# Mutations in a minibinder directed at TsaE

Target, the tRNA threonylcarbamoyladenosine biosynthesis protein TsaE (Bacteroidota/Chlorobiota group): MDVEIFLSTSPEQTQEFGENFALRLKPGDVVAFYGELGAGKTEFIKGICAGFRVEEIVSSPTFTVVNQYEGVSRKEKPVTIFHVDLYRINSVAELREVGFEELIEDQQGVKLVEWAEYAVALLPPNRYDIHFYSDDDADSNARRIEVMQVVSPQSAHAVP

Starting minibinder, 63 residues: PPPPYVTIKLNSEGIATVFDRDGRVIGRQRFRNDDGDDDAYLAEIFRYGRRAAEEAQRRAERQ

A model of the two together, with the target as the first chain:
């Protein structure tokens, strides 16, 4: 499997990785984020948004489920970013109520999905999966960040 | 000086290449996933990259 692994020792480095990662994202792309609370997912997302020159305050939409930001691509074109947090989602009915299926298939916006394990079966087969782990052998701020590009035309969803 | 900034690229043949902040290769090694335990496999590769970054930093400090 092709994997990129980043060592981050600060929130600033995590944001820097996110900013650089934004260069790879195109309209319609989906990025699924995995990891425990405080593992760096939102810091990475702040970096992505900085890469798209989003000027709004970026924070996890735990209660609203979806935040929408407006940014600009490197080609100077408007880009909508959908920041999704599924932490409080408890059922398929709730996913449908927030319009997740339509949102995830949107061809123009970039979708950044926190707590993506709650909707893995609905994620598109072509996406990025990013996993966050704390490093037990380093400083309390150390993070291992694993980036995988899933590009299979067949179902590449995680099996329950 | 700031903490080491490293990127590790692992290809489908099990070759891990470690890059420093400037994109220079500071380590390269093949790893096998004989047990099929992806978590342990990636953790081992991460530790390799961290050791390579620390060694490169020590060499730079001696100059």

The site on TsaE comprised the N-terminal strand (Val3 to Leu7) with its flanking loops, a helix bearing Gln13, Glu16 and Phe17, and strand and loop residues between Tyr133 and Met148. All structures and binding effects described here were computed, and none was measured in a laboratory. Each round applied mutations to the best design so far, called the baseline.

## Round 1: N11S and R50L

The N11S/R50L mutant looked like a step backward in predicted binding. It shortened a polar side chain in the binder's first strand and replaced a charged helix residue with a hydrophobic one. Neither the mutant nor the starting design could be placed reliably on TsaE, so no contact explained the decline. The starting design remained the baseline.

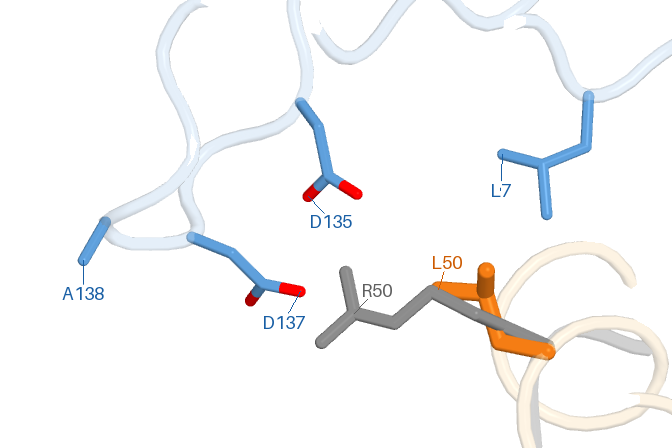
R50L near target Leu7, Asp135, Asp137 and Ala138, with the old side chain in gray, the new one in orange and target residues in blue. Only one of the repeated predictions is pictured each time, with dashes for its possible hydrogen bonds; the description keeps to bonds found in a majority of the models.

## Round 2: L10M and R21Y

Against the baseline, L10M with R21Y was predicted to bind more weakly. Methionine made a strand side chain more flexible, while tyrosine replaced a positive charge in a binder loop with an aromatic ring. The binding mode was still uncertain, leaving the cause open, and neither mutation was kept.

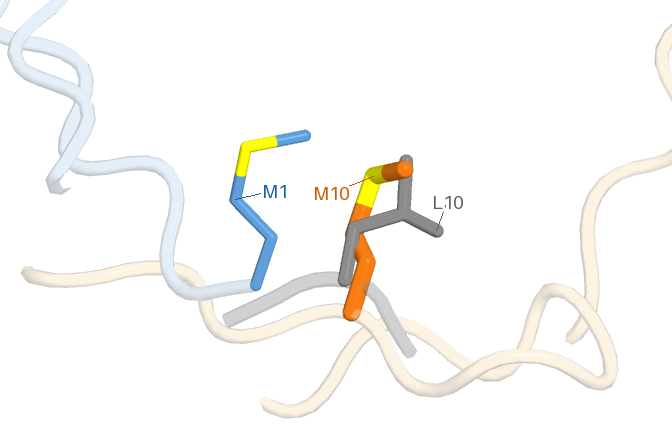
L10M near target Met1, with the old binder laid onto the new pose.

## Round 3: I8M and R50H

I8M with R50H merited a look because it impaired predicted binding. The binder's strand lost a β-branched residue, a type that generally suits strands, and its helix exchanged arginine for the shorter, mostly neutral histidine. There was no dependable interface in which to judge either change, and both were dropped.

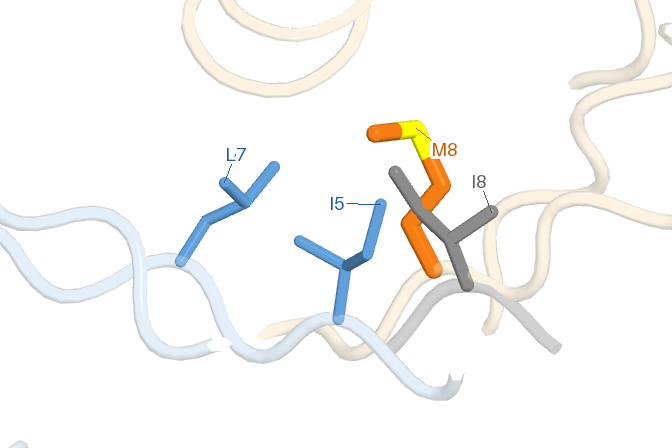
I8M near target Ile5 and Leu7.

## Round 4: K9N and S12F

Applied to the baseline, K9N and S12F disfavored modelled binding. They removed a positive charge from the binder's strand and put a large aromatic group in the following loop. The binder again had no well-defined position from which to explain the result, and the starting design was retained.

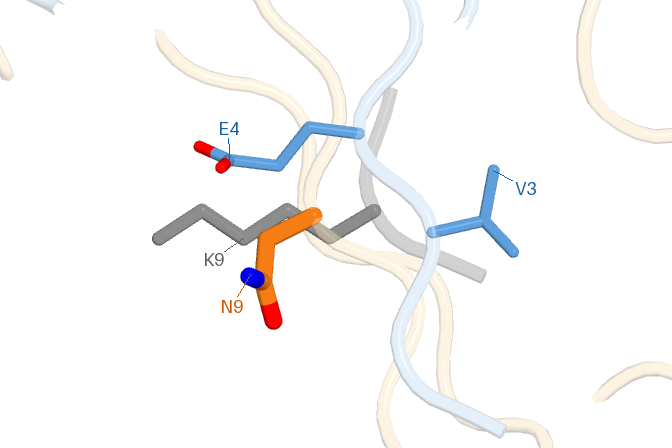
K9N near target Val3 and Glu4.

## Round 5: Y5P and F46W

The predicted binding verdict for Y5P with F46W was a large improvement. The binder now took up a well-defined position on TsaE. Its loop residue Pro5 lay against target Gln13 and Phe17, while Trp46, on its helix, nestled among target Ile5, Leu7, Asp135, Ala142, Arg143 and Arg144.

The larger indole plausibly filled this partly hydrophobic, partly polar patch better than a phenyl ring, and proline may have stiffened the approach to the binder's strand. Their contributions could not be separated. Both entered the baseline.

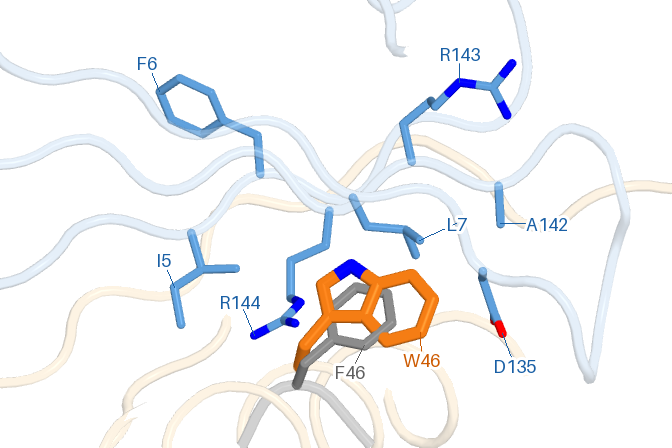
F46W among target Ile5, Phe6, Leu7, Asp135, Ala142, Arg143 and Arg144.

## Round 6: L10F and D39N

The L10F/D39N mutant looked like a large step backward in predicted binding. In the baseline, binder Leu10 made a backbone hydrogen bond with target Val3, and binder Asp39 only grazed target Tyr133, Arg144 and Pro160. The mutant could no longer be placed reliably and was discarded. A bulky ring may have disturbed the strand pairing, although the loss of charge on the helix could also have contributed.

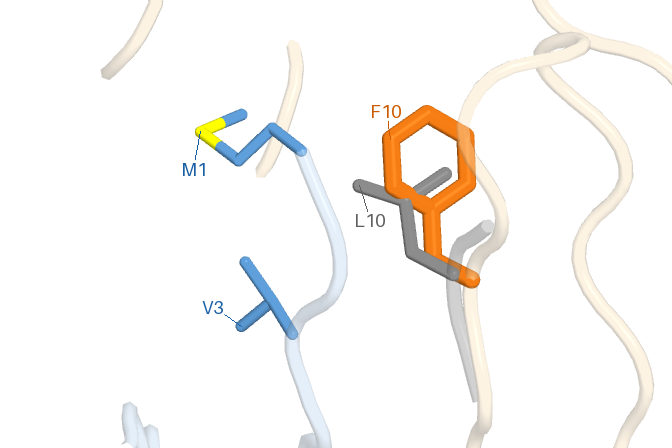
L10F near target Met1 and Val3.

## Round 7: T7V and L42G

Relative to the baseline, T7V with L42G was computed to bind far more weakly. Binder Thr7 had rested on target Phe6, and binder Leu42 on target Met1, Ile5 and Glu146. The mutant had no settled binding mode and was rejected. Valine preserved threonine's shape but lacked its hydroxyl, whereas glycine removed a whole packing side chain and may have loosened the helix.

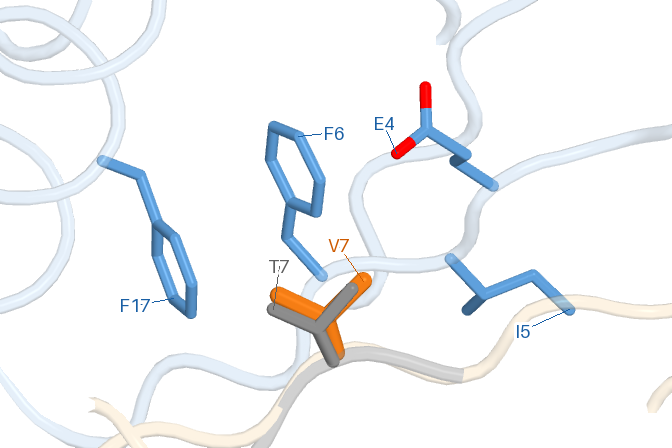
T7V near target Glu4, Ile5, Phe6 and Phe17.

## Round 8: R21E and I45F

R21E with I45F was notable for sharply impairing predicted binding. Binder Arg21 had formed a salt bridge with target Glu16, and binder Ile45 had leaned on target Ile5. Reversing the charge probably introduced repulsion, and phenylalanine may have crowded the space between the helix and the target strand. Either could explain why the complex became uncertain. The baseline stood.

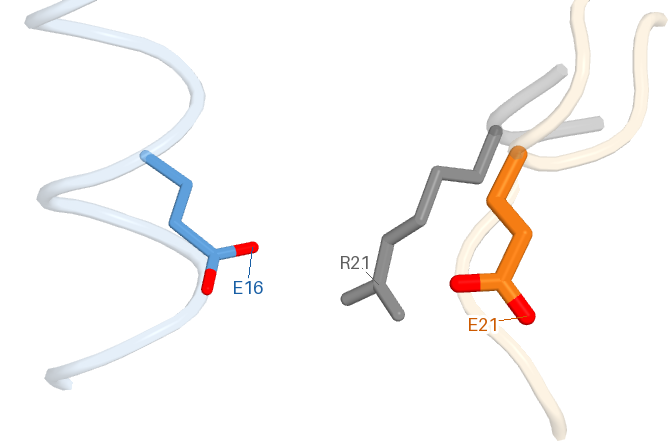
R21E near target Glu16.

## Round 9: I45V and E55A

Introduced into the baseline, I45V and E55A strongly favored predicted binding. The contacts did not explain the gain: binder Val45 only brushed target Ile5, which isoleucine had packed against, and helix position 55 made no consistent target contact as either glutamate or alanine. A smaller residue at 45 may have eased the fit, or alanine may have stabilized the helix. Both mutations were carried forward.

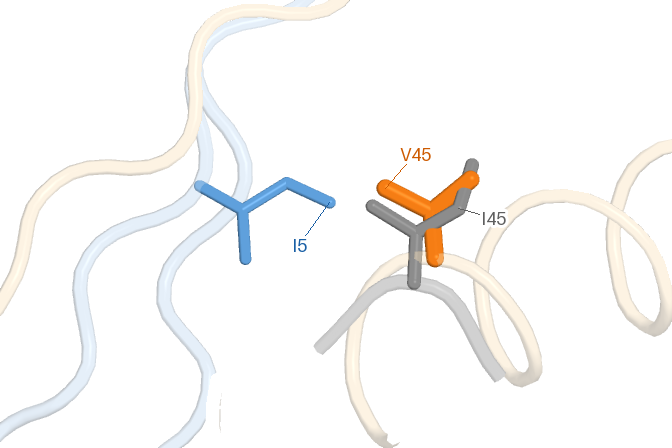
I45V near target Ile5.

## Round 10: P3L and D39H

For P3L with D39H, the computed verdict was improved binding. Binder Pro3 had rested on target Leu7, whereas Leu3 hydrogen-bonded through its backbone to target Thr9 and Gln13, perhaps helped by the amide hydrogen that proline lacks. Binder Asp39 had no lasting contact in this baseline, but His39 set its ring against target Tyr133.

Elsewhere, binder Leu42 and Val45 gained packing with target Ile5, as did binder Trp46 with target Asp135, while binder Pro2 lost its packing against target Thr9. The helix thus appeared better seated, and the double mutant became the baseline.

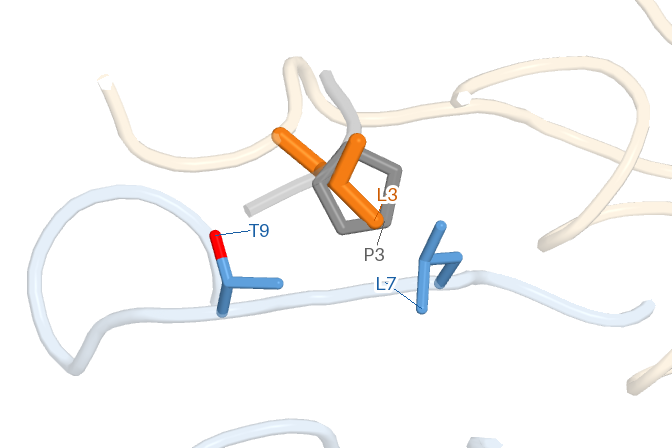
P3L near target Leu7 and Thr9.

## Round 11: L10Q and W46D

The L10Q/W46D mutant appeared to be a major setback for predicted binding. Binder Trp46 had covered the patch around target Ile5, Leu7 and Ala142 and hydrogen-bonded to the backbone of target Arg143, while binder Leu10 had paired with target Val3. The mutant lost its defined placement and was not kept. Aspartate offered neither the indole's surface nor its hydrogen-bond donor and may have repelled target Asp135, though L10Q could have shared the blame.

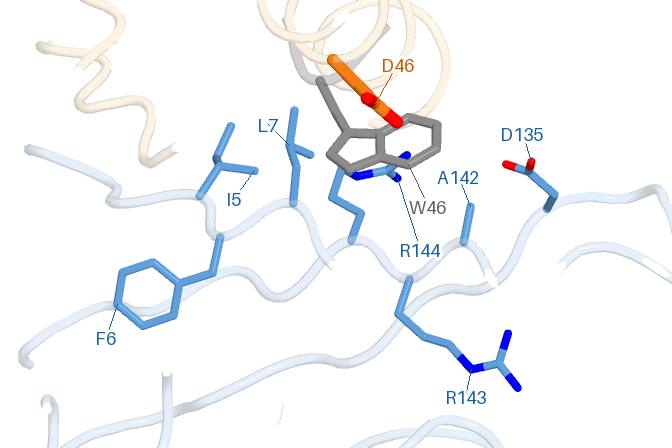
W46D among target Ile5, Phe6, Leu7, Asp135, Ala142, Arg143 and Arg144.

## Round 12: I8R and R50N

Compared with the baseline, I8R with R50N gave far weaker predicted binding. Binder Ile8 had engaged target Ile5 through both backbone hydrogen bonding and packing, and binder Arg50 had formed a salt bridge with target Asp135. No trustworthy complex emerged for the mutant, plausibly because a charge now occupied a hydrophobic position and asparagine could not form the ion pair. Both mutations were dropped.

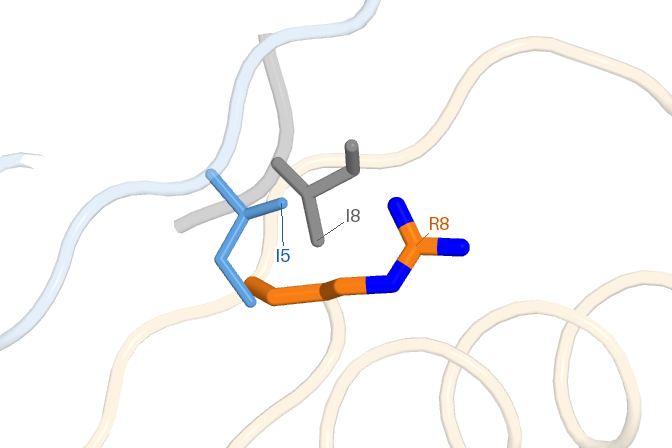
I8R near target Ile5.

## Round 13: T7K and L10Q

T7K with L10Q deserved attention because it greatly impaired modelled binding. Binder Lys7 still lay on target Phe6, and binder Gln10 kept the backbone bond to target Val3, so lost contacts did not account for the result. Threonine and leucine may have supported the binder's strand better than these flexible, polar replacements. The baseline was unchanged.

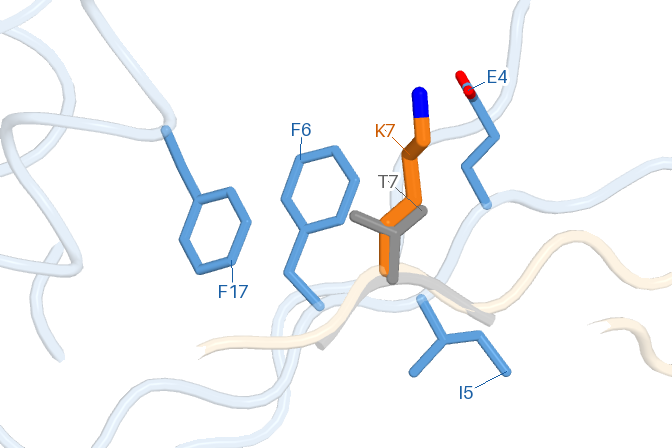
T7K near target Glu4, Ile5, Phe6 and Phe17.

## Round 14: T7M and D38F

Applied to the baseline, T7M and D38F strongly disfavored computed binding. Binder Met7 stayed against target Phe6. On the binder's helix, Phe38 kept aspartate's contact with target Met1 and also reached target Met148, but binder Leu42 lost its own contact with Met1. The ring may have displaced that packing, or the strand may have suffered without threonine. Neither mutation was retained.

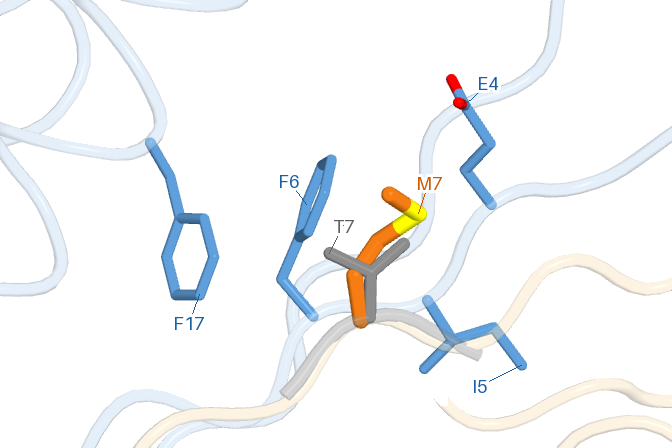
T7M near target Glu4, Ile5, Phe6 and Phe17.

## Round 15: L3E and R50K

The verdict on L3E with R50K was worsened predicted binding. Binder Glu3 preserved the backbone bonds to target Thr9 and Gln13, and binder Lys50 kept the salt bridge to target Asp135 while adding contact with target Leu7. The contacts gave no clear cause, although lysine may have paired with the carboxylate less well than arginine did. The pair was set aside.

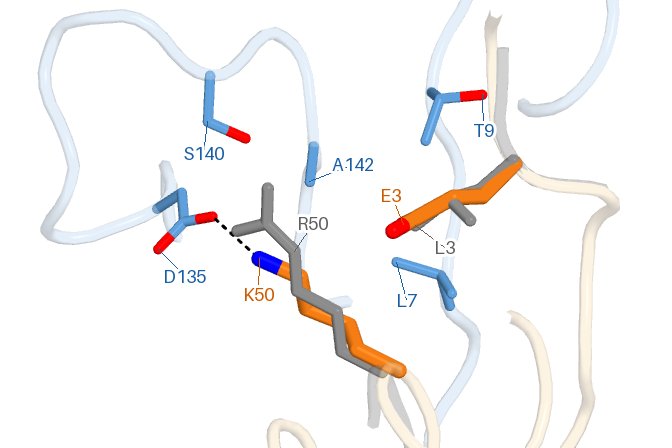
L3E and R50K with target Leu7, Thr9, Asp135, Ser140 and Ala142.

## Round 16: P5V and S12H

The P5V/S12H mutant looked much worse than the baseline in predicted binding. Binder Val5 still met target Gln13 and Phe17, and binder His12 retained serine's backbone bond to target Asp2. However, binder Leu3 lost its bond to target Thr9, while binder Arg47 gained a salt bridge with target Asp136. Proline may have held the N-terminal loop in place, but an effect of histidine could not be excluded. The mutant was rejected.

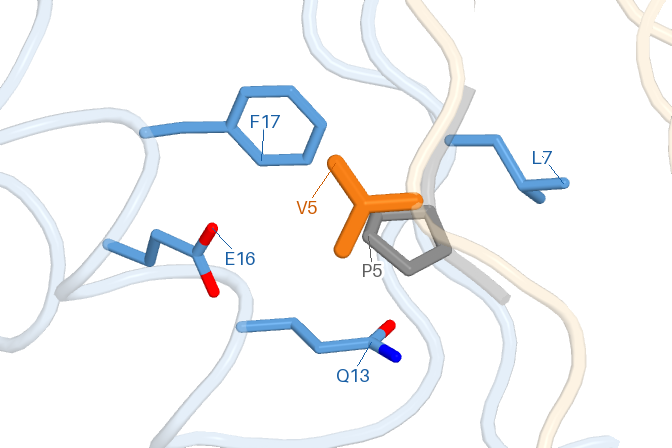
P5V near target Leu7, Gln13, Glu16 and Phe17.

## Round 17: P2L and V6P

Against the baseline, P2L with V6P was predicted to bind far more weakly. Binder position 2 lost only a glancing contact with target Thr9. Binder Val6 had packed against target Leu7 and paired with its backbone, whereas Pro6 lay against target Glu4 and Phe6.

The neighboring binder residues also shifted: Leu3 exchanged its hydrogen bonds for contact with target Asn20, Pro4 met target Phe17, Pro5 left target Gln13, and Thr7 paired with target Ile5. This suggested that proline, lacking an amide hydrogen, had pushed the strand out of register. The baseline was kept.

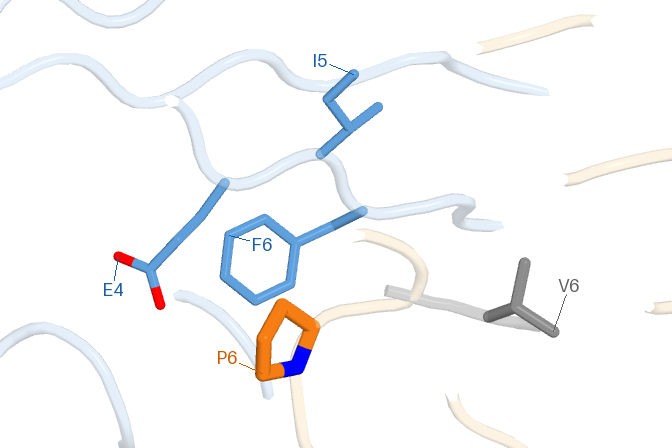
V6P near target Glu4, Ile5 and Phe6, with the old binder laid onto the new pose.

## Round 18: L3M and R50L

L3M with R50L was of interest because it impaired predicted binding. Binder Met3 kept the backbone bonds to target Thr9 and Gln13, and both new side chains touched target Leu7. However, the salt bridge from binder position 50 to target Asp135 disappeared, and binder Leu42 and Val45 no longer packed against target Ile5. The added hydrophobic contact apparently did not offset a less firmly anchored helix. Neither mutation was adopted.

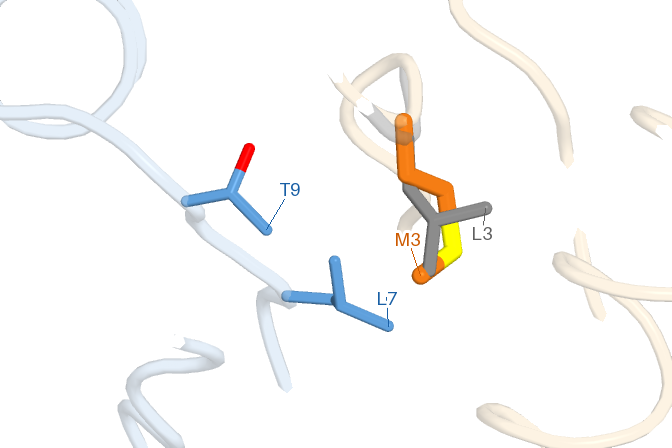
L3M near target Leu7 and Thr9.

## The best design

The best design arose in round 10 and carried P3L, Y5P, D39H, I45V, F46W and E55A. It had a confidently modelled interface and far better predicted binding than the start.

Final sequence: PPLPPVTIKLNSEGIATVFDRDGRVIGRQRFRNDDGDDHAYLAEVWRYGRRAAEAAQRRAERQ

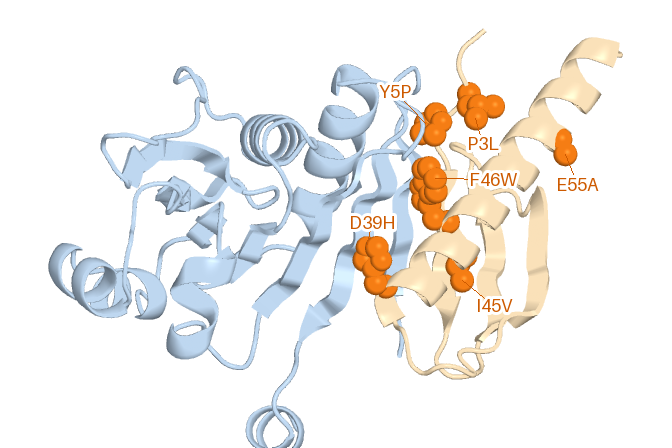
The final complex, with the target in pale blue, the binder in pale orange and side chains that differ from the start as orange spheres.

## What TsaE wants from a binder

The predictions favored a binder that laid a strand along the target's N-terminal strand, with binder Val6, Ile8 and Leu10 making backbone bonds to target Leu7, Ile5 and Val3, respectively. Aliphatic side chains suited these binder positions, alongside Thr7 over target Phe6. In the binder's loops, the favored arrangement had Leu3 offering its backbone to target Thr9 and Gln13, a rigid Pro5 against target Gln13 and Phe17, and a positive Arg21 opposite target Glu16.

On the binder's helix, the predictions favored a large aromatic hydrogen-bond donor, Trp46, spanning target Ile5, Leu7 and Ala142 to Arg144. It was supported by aliphatic Leu42 and compact Val45 on target Ile5, the His39 ring on target Tyr133, and Arg50 paired with target Asp135.

The designs predicted to bind less well suggested avoiding proline within the binder's strand, charge at positions 8 or 46, an acid at 21, glycine at 42, added bulk at 45, and replacement of Pro5, Thr7, Leu10 or Arg50. Because every mutation was tested with a partner, these single-position preferences remained inferences.